Side-chain mutations in a minibinder against a NUDIX hydrolase

The binder covers a highly charged surface of a NUDIX hydrolase from Eubacteriales, made up of a helix bearing both acidic and basic side chains, neighbouring strands, and loops that display tyrosines. The binder has 73 residues and meets this surface mainly through two helices. Every structure and outcome here is computed, and nothing was measured experimentally.

Target sequence: MLKLSFYELNTIDDNKLDFAVIACRYNKKWIYVKHKKRNTWEIPGGHKETNENIDTAAKRELYEETGAKKFDLYPICIYSVDRENDKSYGQLYYADVYCFGNLPDYEIEKIKLFDSIPSNLTYPLIQPTLLEKVKQFGVIK

Starting binder sequence: NLTPEEREFMKANEKTFKKLMKKAIKYKEKRREAWDKNGKKLTPAEAGVSAQEYAQNQKLRARFRALFIKAEQ

Computed backbone of the complex, before any changes:
Amino acid sequence: MLKLSFYELNTIDDNKLDFAVIACRYNKKWIYVKHKKRNTWEIPGGHKETNENIDTAAKRELYEETGAKKFDLYPICIYSVDRENDKSYGQLYYADVYCFGNLPDYEIEKIKLFDSIPSNLTYPLIQPTLLEKVKQFGVIK
Amino acid sequence: NLTPEEREFMKANEKTFKKLMKKAIKYKEKRREAWDKNGKKLTPAEAGVSAQEYAQNQKLRARFRALFIKAEQ
């Protein structure tokens, strides 16, 4: 059983944050990424690395997974993913992307732009709720 | 654009960067798989990557990322 909970920014210490997830748009379309080893779409993001704060992780993952070079980045909230024996925390962001470089040759096969959330998601129990939080936040122009 | 010194740095470190990138990708895949299956927060050591190697990997990736962004402005 999986439970999502939401928290205001800065109410969970950075050292407890596990990953950053960035719902982002380019030309009013949503950016999704496809990992090389998967057949599903997901919102850009990834785990925080050693010696990295969560904002740095968000910027790094946005570049690494999409090639984004110029963007406005807005923190939205913290969320937790609760499973029977584990609790993980993520920080949710919104980004307006204005410019891409080359897609880095990492784990992402390609990016794609969608008008709305795609149907074949890697995390279907998490990502739709995260996208709704971003839409409700009111930073989308 | 990149200075001659920055271009030389990228040339001199390209082979090392590619090797470290492959290791970083393998670690990231293992960490993600562990989290997906069990909620486990896999350390570099548990994935067979020394802390020293991991730190070198982070530094070199950050430097190349900055240079790629500068070169593509």
């Amino acid at each position: 059983m999986l439970k999502l909970s939401f928290y205001e920014l800065n109410t969970i210490d950075d050292n407890k944050l596990d990953f950053a997830v960035i719902a982002c748009r380019y030309n009013k379309k949503w950016i999704y990424v496809k990992h090389k080893k998967r057949n599903t779409w997901e919102i850009p993001g990834g785990h925080k690395e050693t010696n990295e704060n969560i904002d740095t992780a968000a910027k790094r993952e946005l570049y690494e997974e999409t090639g984004a070079k110029k963007f406005d980045l807005y923190p939205i909230c913290i969320y937790s993913v609760d499973r029977e024996n584990d609790k993980s925390y993520g920080q949710l962001y919104y980004a307006d992307v204005y410019c891409f470089g080359n897609l880095p040759d990492y784990e992402i096969e390609k990016i794609k732009l969608f008008d709305s959330i795609p149907s074949n998601l890697t995390y279907p129990l998490i990502q739709p709720t995260l996208l709704e939080k971003v839409k409700q936040f009111g930073v989308i122009k | 654009n990149l200075t001659p010194e920055e271009r030389e740095f990228m040339k001199a470190n390209e082979k090392t960067f590619k090797k470290l990138m492959k290791k970083a990708i393998k670690y990231k895949e293992k960490r993600r798989e562990a989290w997906d299956k069990n909620g486990k927060k896999l350390t570099p050591a548990e994935a067979g990557v020394s802390a020293q190697e991991y730190a070198q990997n982070q530094k070199l990736r950050a430097r190349f990322r900055a240079l790629f962004i500068k070169a593509e402005q």

All mutations are in the binder. Each variant is made from, and compared with, the best design up to that point, called the parent.

E72R is predicted to be harmful. In the parent, Glu72 of the binder's second helix rests against target Lys69 and hydrogen-bonds with it and with target Asn102. Arginine keeps only the packing against that lysine, and placing one positive charge beside another probably carries a cost.

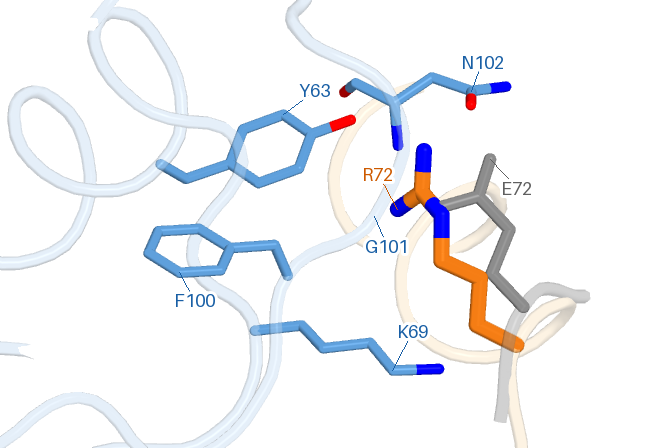
E72R, with the old side chain in gray, the new one in orange, and target residues including Lys69 and Asn102 in blue. Here and below, any dashes link polar atoms that lie close in one sampled model; only those that persist from model to model count as bonds in the text.

The R61K variant underperforms in silico. Binder Arg61, in the second helix, forms salt bridges with target Glu49 and Glu64. Lysine preserves these and lies near target Arg60, while binder Lys28 loses its pairing with target Glu61. Arginine's longer reach and broader charged group may suit this network better.

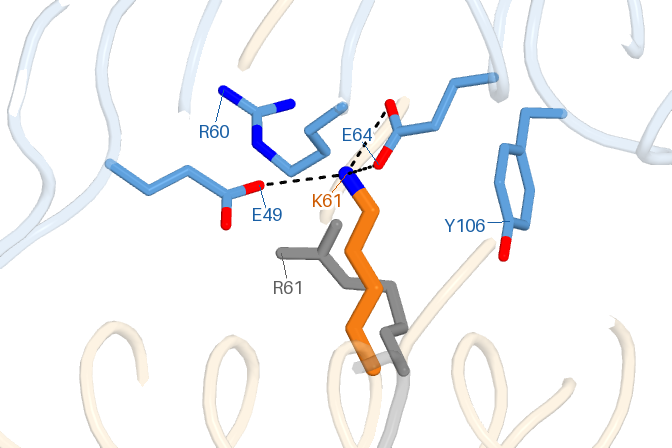
R61K among target Glu49, Arg60, Glu64 and Tyr106.

R61Y is predicted to diminish binding sharply. The variant cannot be placed reliably on the target, so its contacts are unknown. A rigid, neutral ring presumably cannot replace arginine's salt bridges to target Glu49 and Glu64.

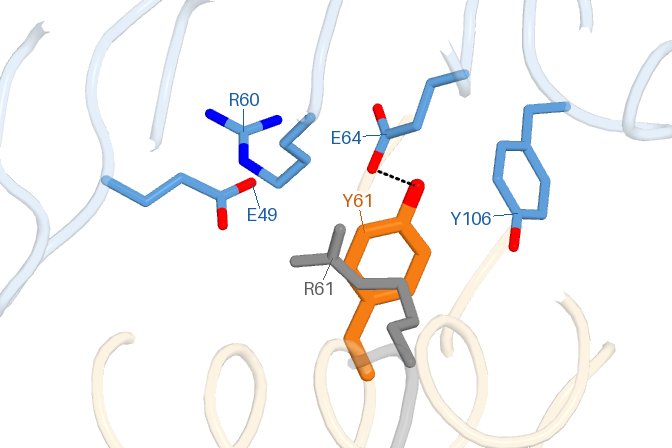
R61Y, shown with target Glu49, Arg60, Glu64 and Tyr106.

R65M outperforms the parent in silico and is carried forward. Binder Arg65, in the second helix, lies against target Arg60 and Tyr63 and pairs with target Glu64. Methionine gives up the salt bridge but keeps the packing, plausibly with less repulsion from the target arginine. Among other shifts that may contribute, binder Arg31 gains a salt bridge to target Glu49, and binder Arg32 a hydrogen bond to target Tyr123.

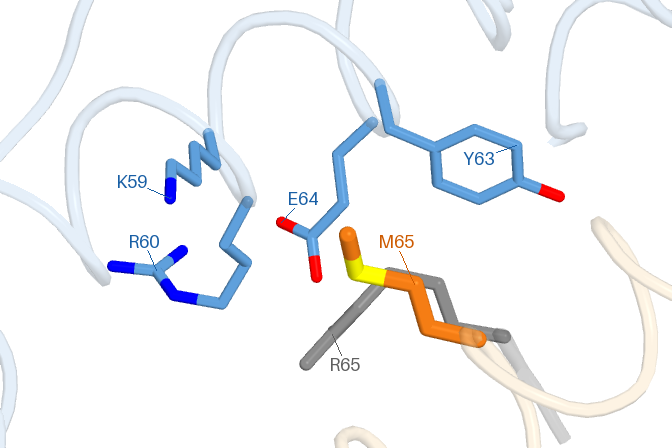
R65M beside target Lys59, Arg60, Tyr63 and Glu64.

Q73N, at the binder's C terminus, is predicted to be helpful and joins R65M in the parent. Glutamine only grazes target Lys69, and the shorter asparagine makes no consistent contact with the target. The contacts do not explain the gain.

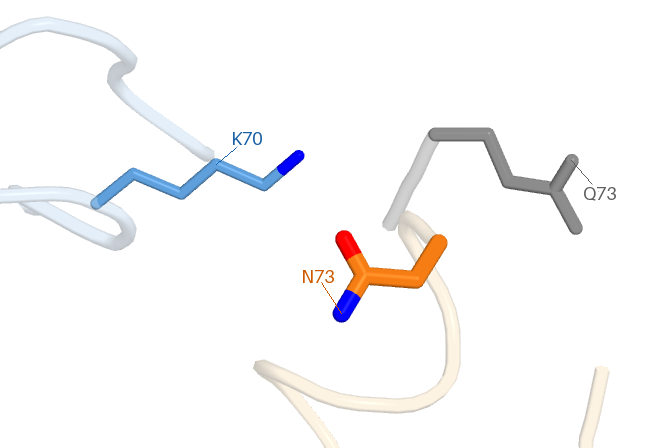
Q73N near target Lys70, with the old binder superimposed on the new pose.

Repeated on the R65M+Q73N parent, R61Y underperforms severely in silico. Binder Arg61 now leans on target Arg60 as well as pairing with target Glu49 and Glu64. Tyrosine again leaves no dependable model of the complex, suggesting that the accepted mutations cannot make up for the missing charge.

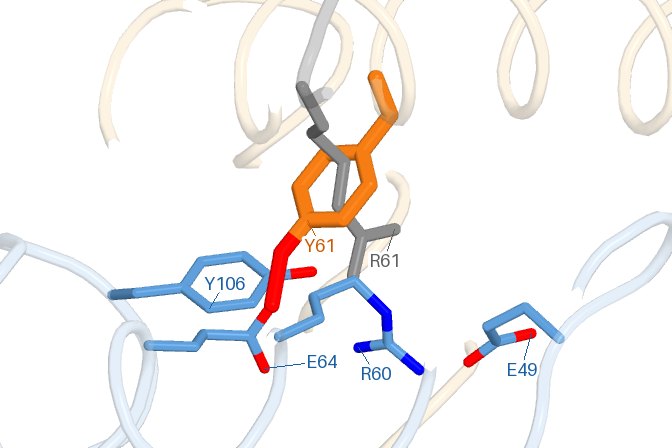
R61Y with target Glu49, Arg60, Glu64 and Tyr106 drawn.

K41N is predicted to be very harmful. Lys41, in the loop between the binder's contact helices, forms a salt bridge with target Asp18. Asparagine instead hydrogen-bonds to target Asp18, His47 and Ser88, while binder Arg32 loses its bond to target Tyr123. The neutral hydrogen bonds appear to be a poor exchange for the charge pair.

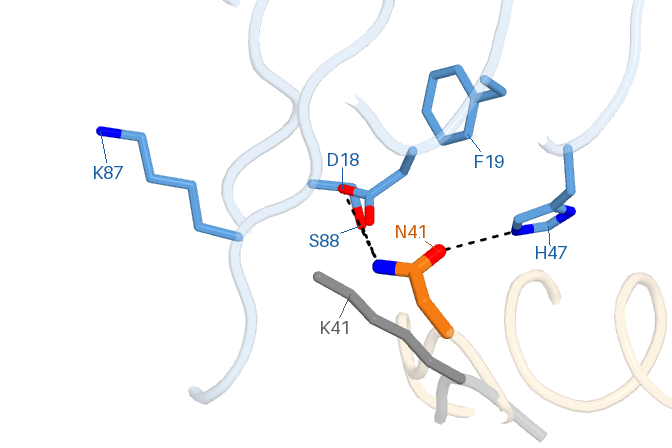
K41N with nearby target residues, including Asp18, His47 and Ser88.

With R31I, predicted binding is greatly diminished. Arg31, in the binder's first helix, lies along target His47 and reaches target Glu49 with its charged tip. Isoleucine, shorter and branched, scarcely meets the histidine and cannot form the salt bridge, which suggests that reach, charge or both matter here.

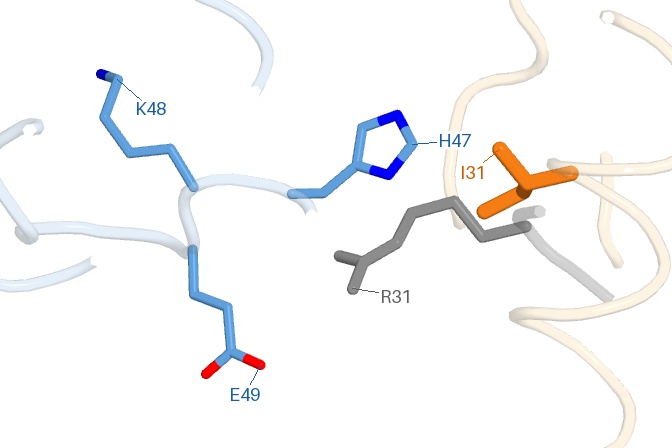
R31I next to target His47, Lys48 and Glu49.

The R32G variant underperforms by a wide margin in silico. Binder Arg32, in the first helix, pairs with target Glu42, hydrogen-bonds to target His35 and Tyr123, and lies against target Arg38. No reliable binding arrangement emerges with glycine, which removes the side chain and may also loosen the helix.

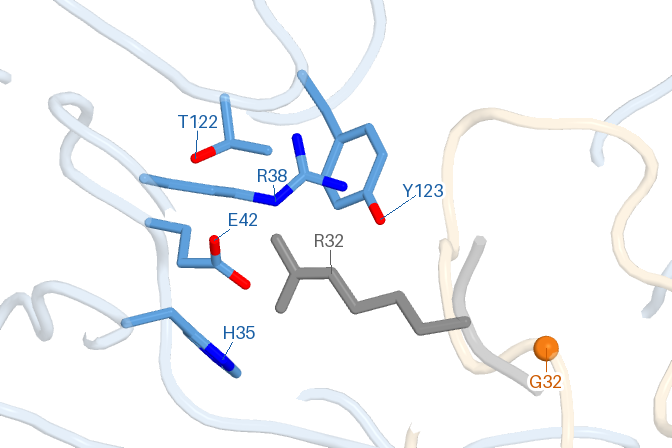
R32G overlaid on the earlier design's pose, with target His35, Arg38, Glu42, Thr122 and Tyr123.

I69D is predicted to be strongly harmful. Ile69, in the binder's second helix, presents a nonpolar surface to target Tyr63. Aspartate loses this contact and only brushes target Lys69, so it apparently sacrifices hydrophobic packing without gaining a salt bridge.

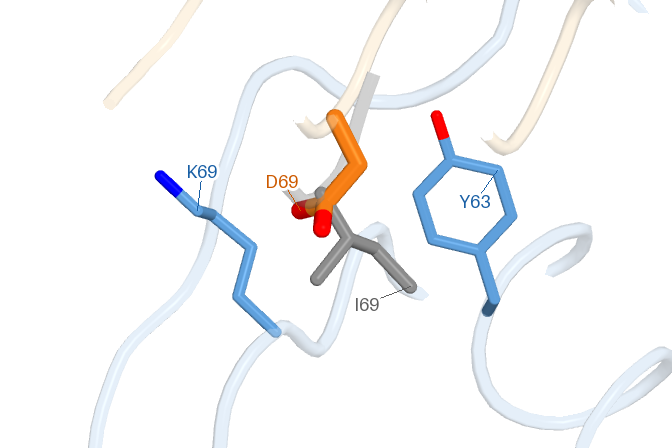
I69D alongside target Tyr63 and Lys69.

R32Q is expected to diminish binding greatly, and the binder's position on the target becomes uncertain. Glutamine suits helices and can form hydrogen bonds, so backbone flexibility is unlikely to explain the results for both this mutation and R32G. The more likely shared cause is the loss of arginine's length and its pairing with target Glu42.

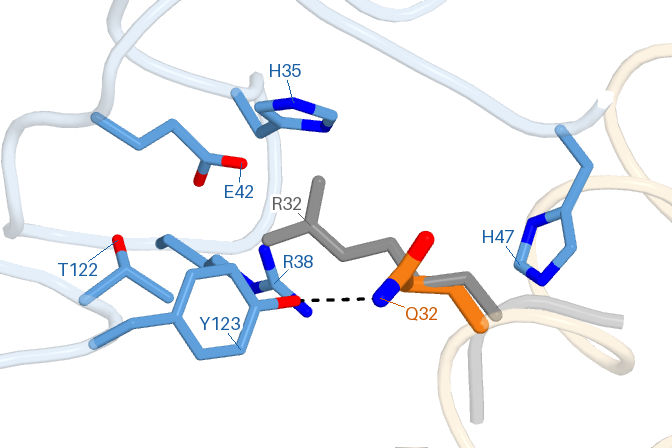
R32Q amid target residues including His35, Arg38, Glu42 and Tyr123.

In silico, R61S underperforms the parent heavily. Serine is too short to replace arginine's links to target Glu49 and Glu64, and it makes only glancing contact with target Tyr106. Binder Lys28 also loses its salt bridges to target Glu61 and Glu107, so the disturbance seems to spread across the acidic patch.

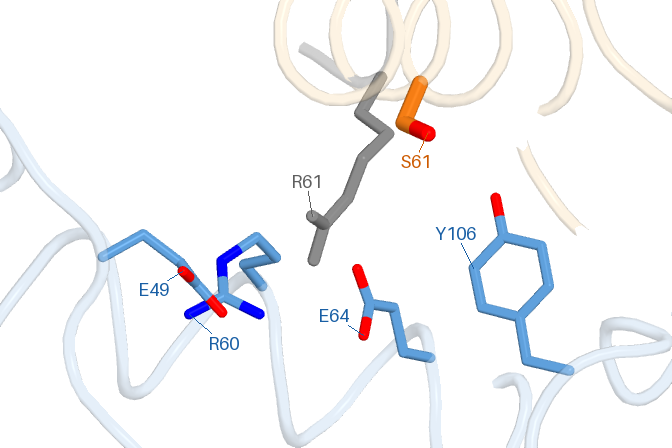
R61S in the region of target Glu49, Arg60, Glu64 and Tyr106.

D36E is predicted to boost binding, and the parent becomes D36E+R65M+Q73N. At this first-helix position, aspartate and glutamate alike pair with target Arg38, hydrogen-bond to and rest on target Tyr123, and make a backbone hydrogen bond with target Arg83. The extra methylene may ease the geometry, but the unchanged contacts leave the cause unresolved.

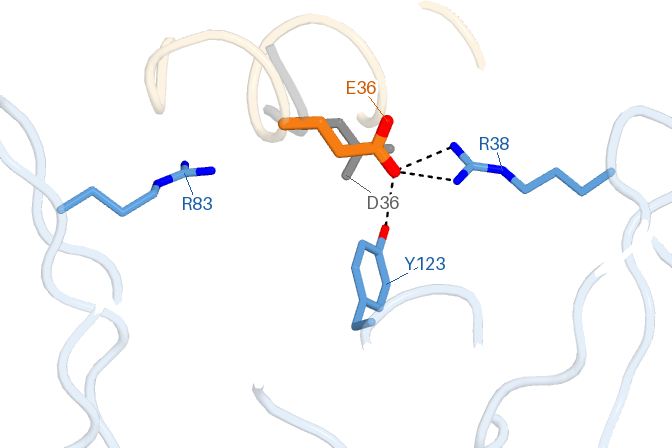
D36E with target Arg38, Arg83 and Tyr123.

The charge reversal R61E is predicted to be highly harmful. Arginine's salt bridges give way to a negative charge near target Glu64, and binder Lys28 loses its pairings with target Glu61, Glu64 and Glu107. Repulsion within an already acidic region is a likely explanation.

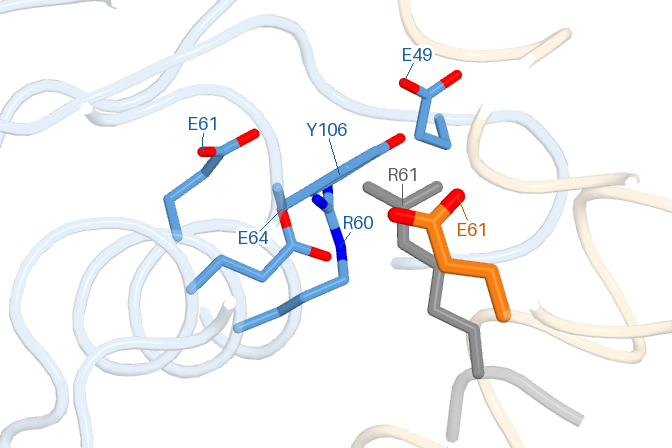
R61E among target Glu49, Arg60, Glu61, Glu64 and Tyr106.

R31E greatly underperforms in silico. Glutamate still lies against target His47, but arginine's salt bridge to target Glu49 disappears, as does binder Tyr54's hydrogen bond to that residue. Taken with R31I, this suggests that packing alone is insufficient and that the positive charge matters.

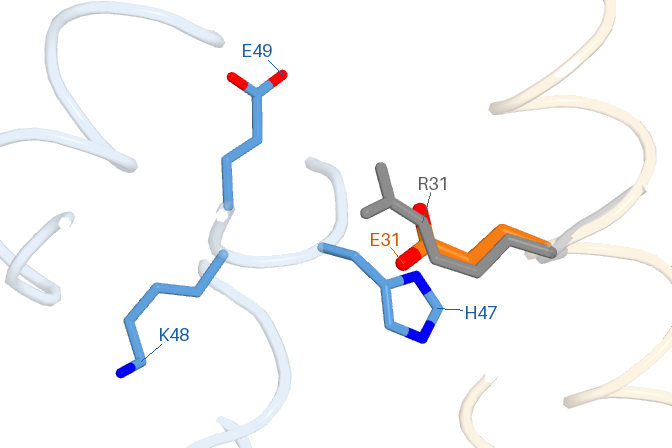
R31E beside target His47, Lys48 and Glu49.

E72D is predicted to be harmless but brings no clear gain, so the parent keeps Glu72. Aspartate stays against target Lys69 while losing glutamate's hydrogen bonds and its contact with target Gly101. Those interactions therefore seem dispensable, and the earlier E72R penalty may owe more to charge or bulk.

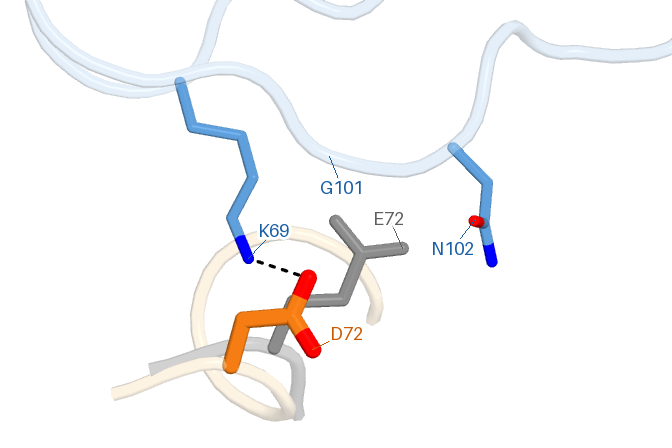
E72D near target Lys69, Gly101 and Asn102.

N38S leaves predicted binding essentially unchanged and is not retained. At this binder loop position, both asparagine and serine merely skim target Arg83 and Asp86, consistent with a peripheral role.

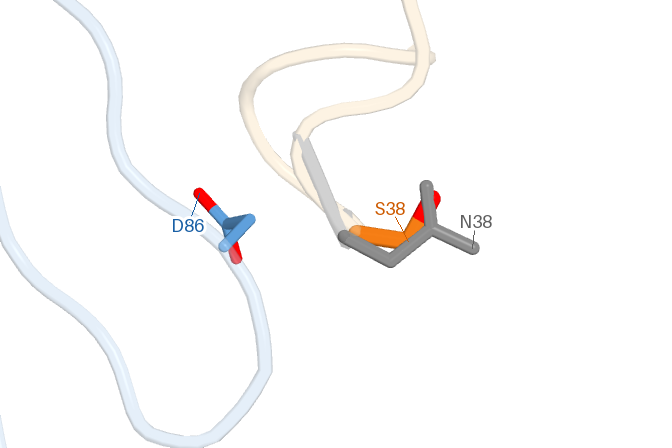
N38S shown with target Asp86.

On the D36E+R65M+Q73N parent, R61K is predicted to diminish binding. Lysine pairs with target Glu64 and touches target Tyr106, but lacks arginine's salt bridge to target Glu49. Binder Lys28 again loses its pairing with target Glu61. The penalty is milder than for tyrosine, serine or glutamate, implying that positive charge supplies part of what arginine offers.

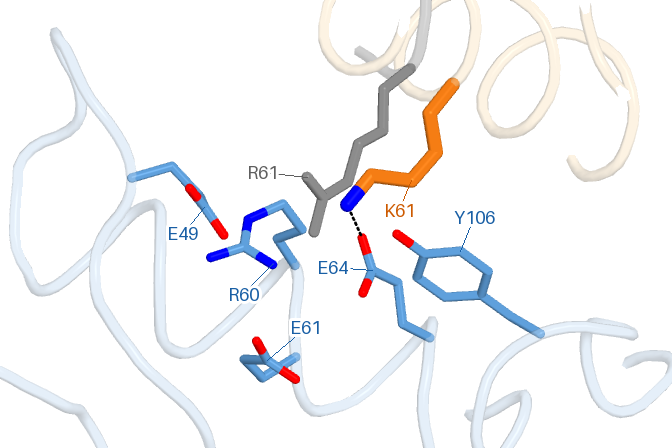
R61K with target Glu49, Arg60, Glu61, Glu64 and Tyr106.

W35V is predicted to be severely harmful. Trp35, in the binder's first helix, nestles among target Phe19, His47, Val81, Arg83, Ser88 and Tyr123 and hydrogen-bonds to the serine. The valine variant yields no trustworthy placement, probably because its small side chain cannot fill the space occupied by the indole ring.

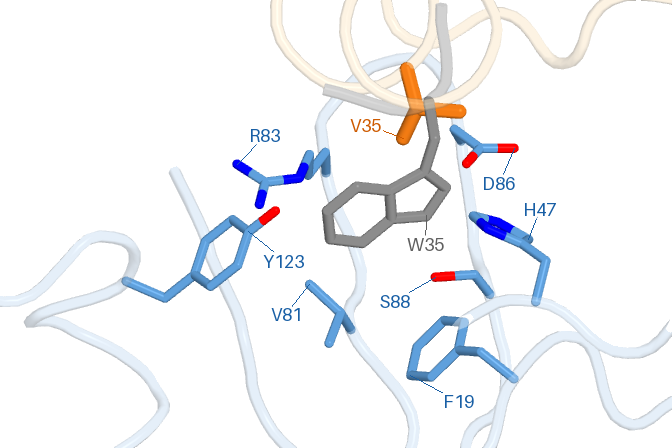
W35V surrounded by target residues including Phe19, His47, Val81, Ser88 and Tyr123.

The best design overall is D36E+R65M+Q73N, which far outperforms the starting binder in silico and has a confidently predicted interface.

Final binder sequence: NLTPEEREFMKANEKTFKKLMKKAIKYKEKRREAWEKNGKKLTPAEAGVSAQEYAQNQKLRARFMALFIKAEN

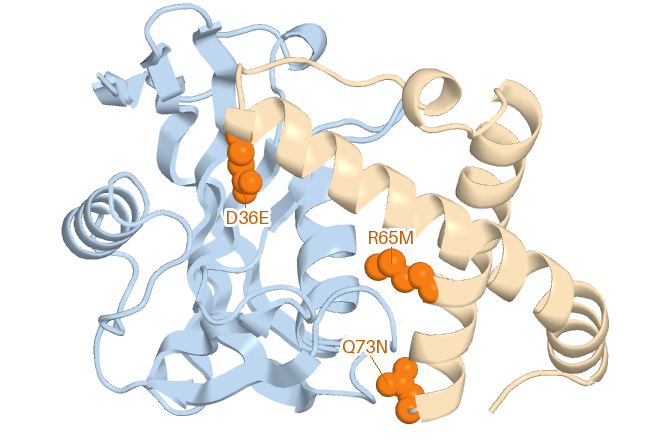
The final complex, with the target in pale blue, the binder in pale orange, and side chains that differ from the start as orange spheres.

The predictions favor a binder that seats a large aromatic residue, Trp35, against the target's strands and offers long, positive side chains to its acidic groups. Binder Arg31 pairs with target Glu49, binder Arg32 with target Glu42, binder Lys41 with target Asp18, and binder Arg61 with target Glu49 and Glu64. Binder Lys28 shares in this network, and binder Met21 and Ile25 cover target Tyr106, although no variant tests these positions.

Near target Tyr63 the preference is for nonpolar side chains, supplied by binder Met65 and Ile69. Acids suit the target's basic sites, with glutamate favored over aspartate at binder position 36 and either acceptable at 72. Asparagine is favored at binder position 73 for reasons that remain unclear. On the binder, the predictions argue against shrinking Trp35, removing the positive charge at 31, 32, 41 or 61, replacing Arg61 even with lysine, and placing aspartate at 69 or arginine at 72.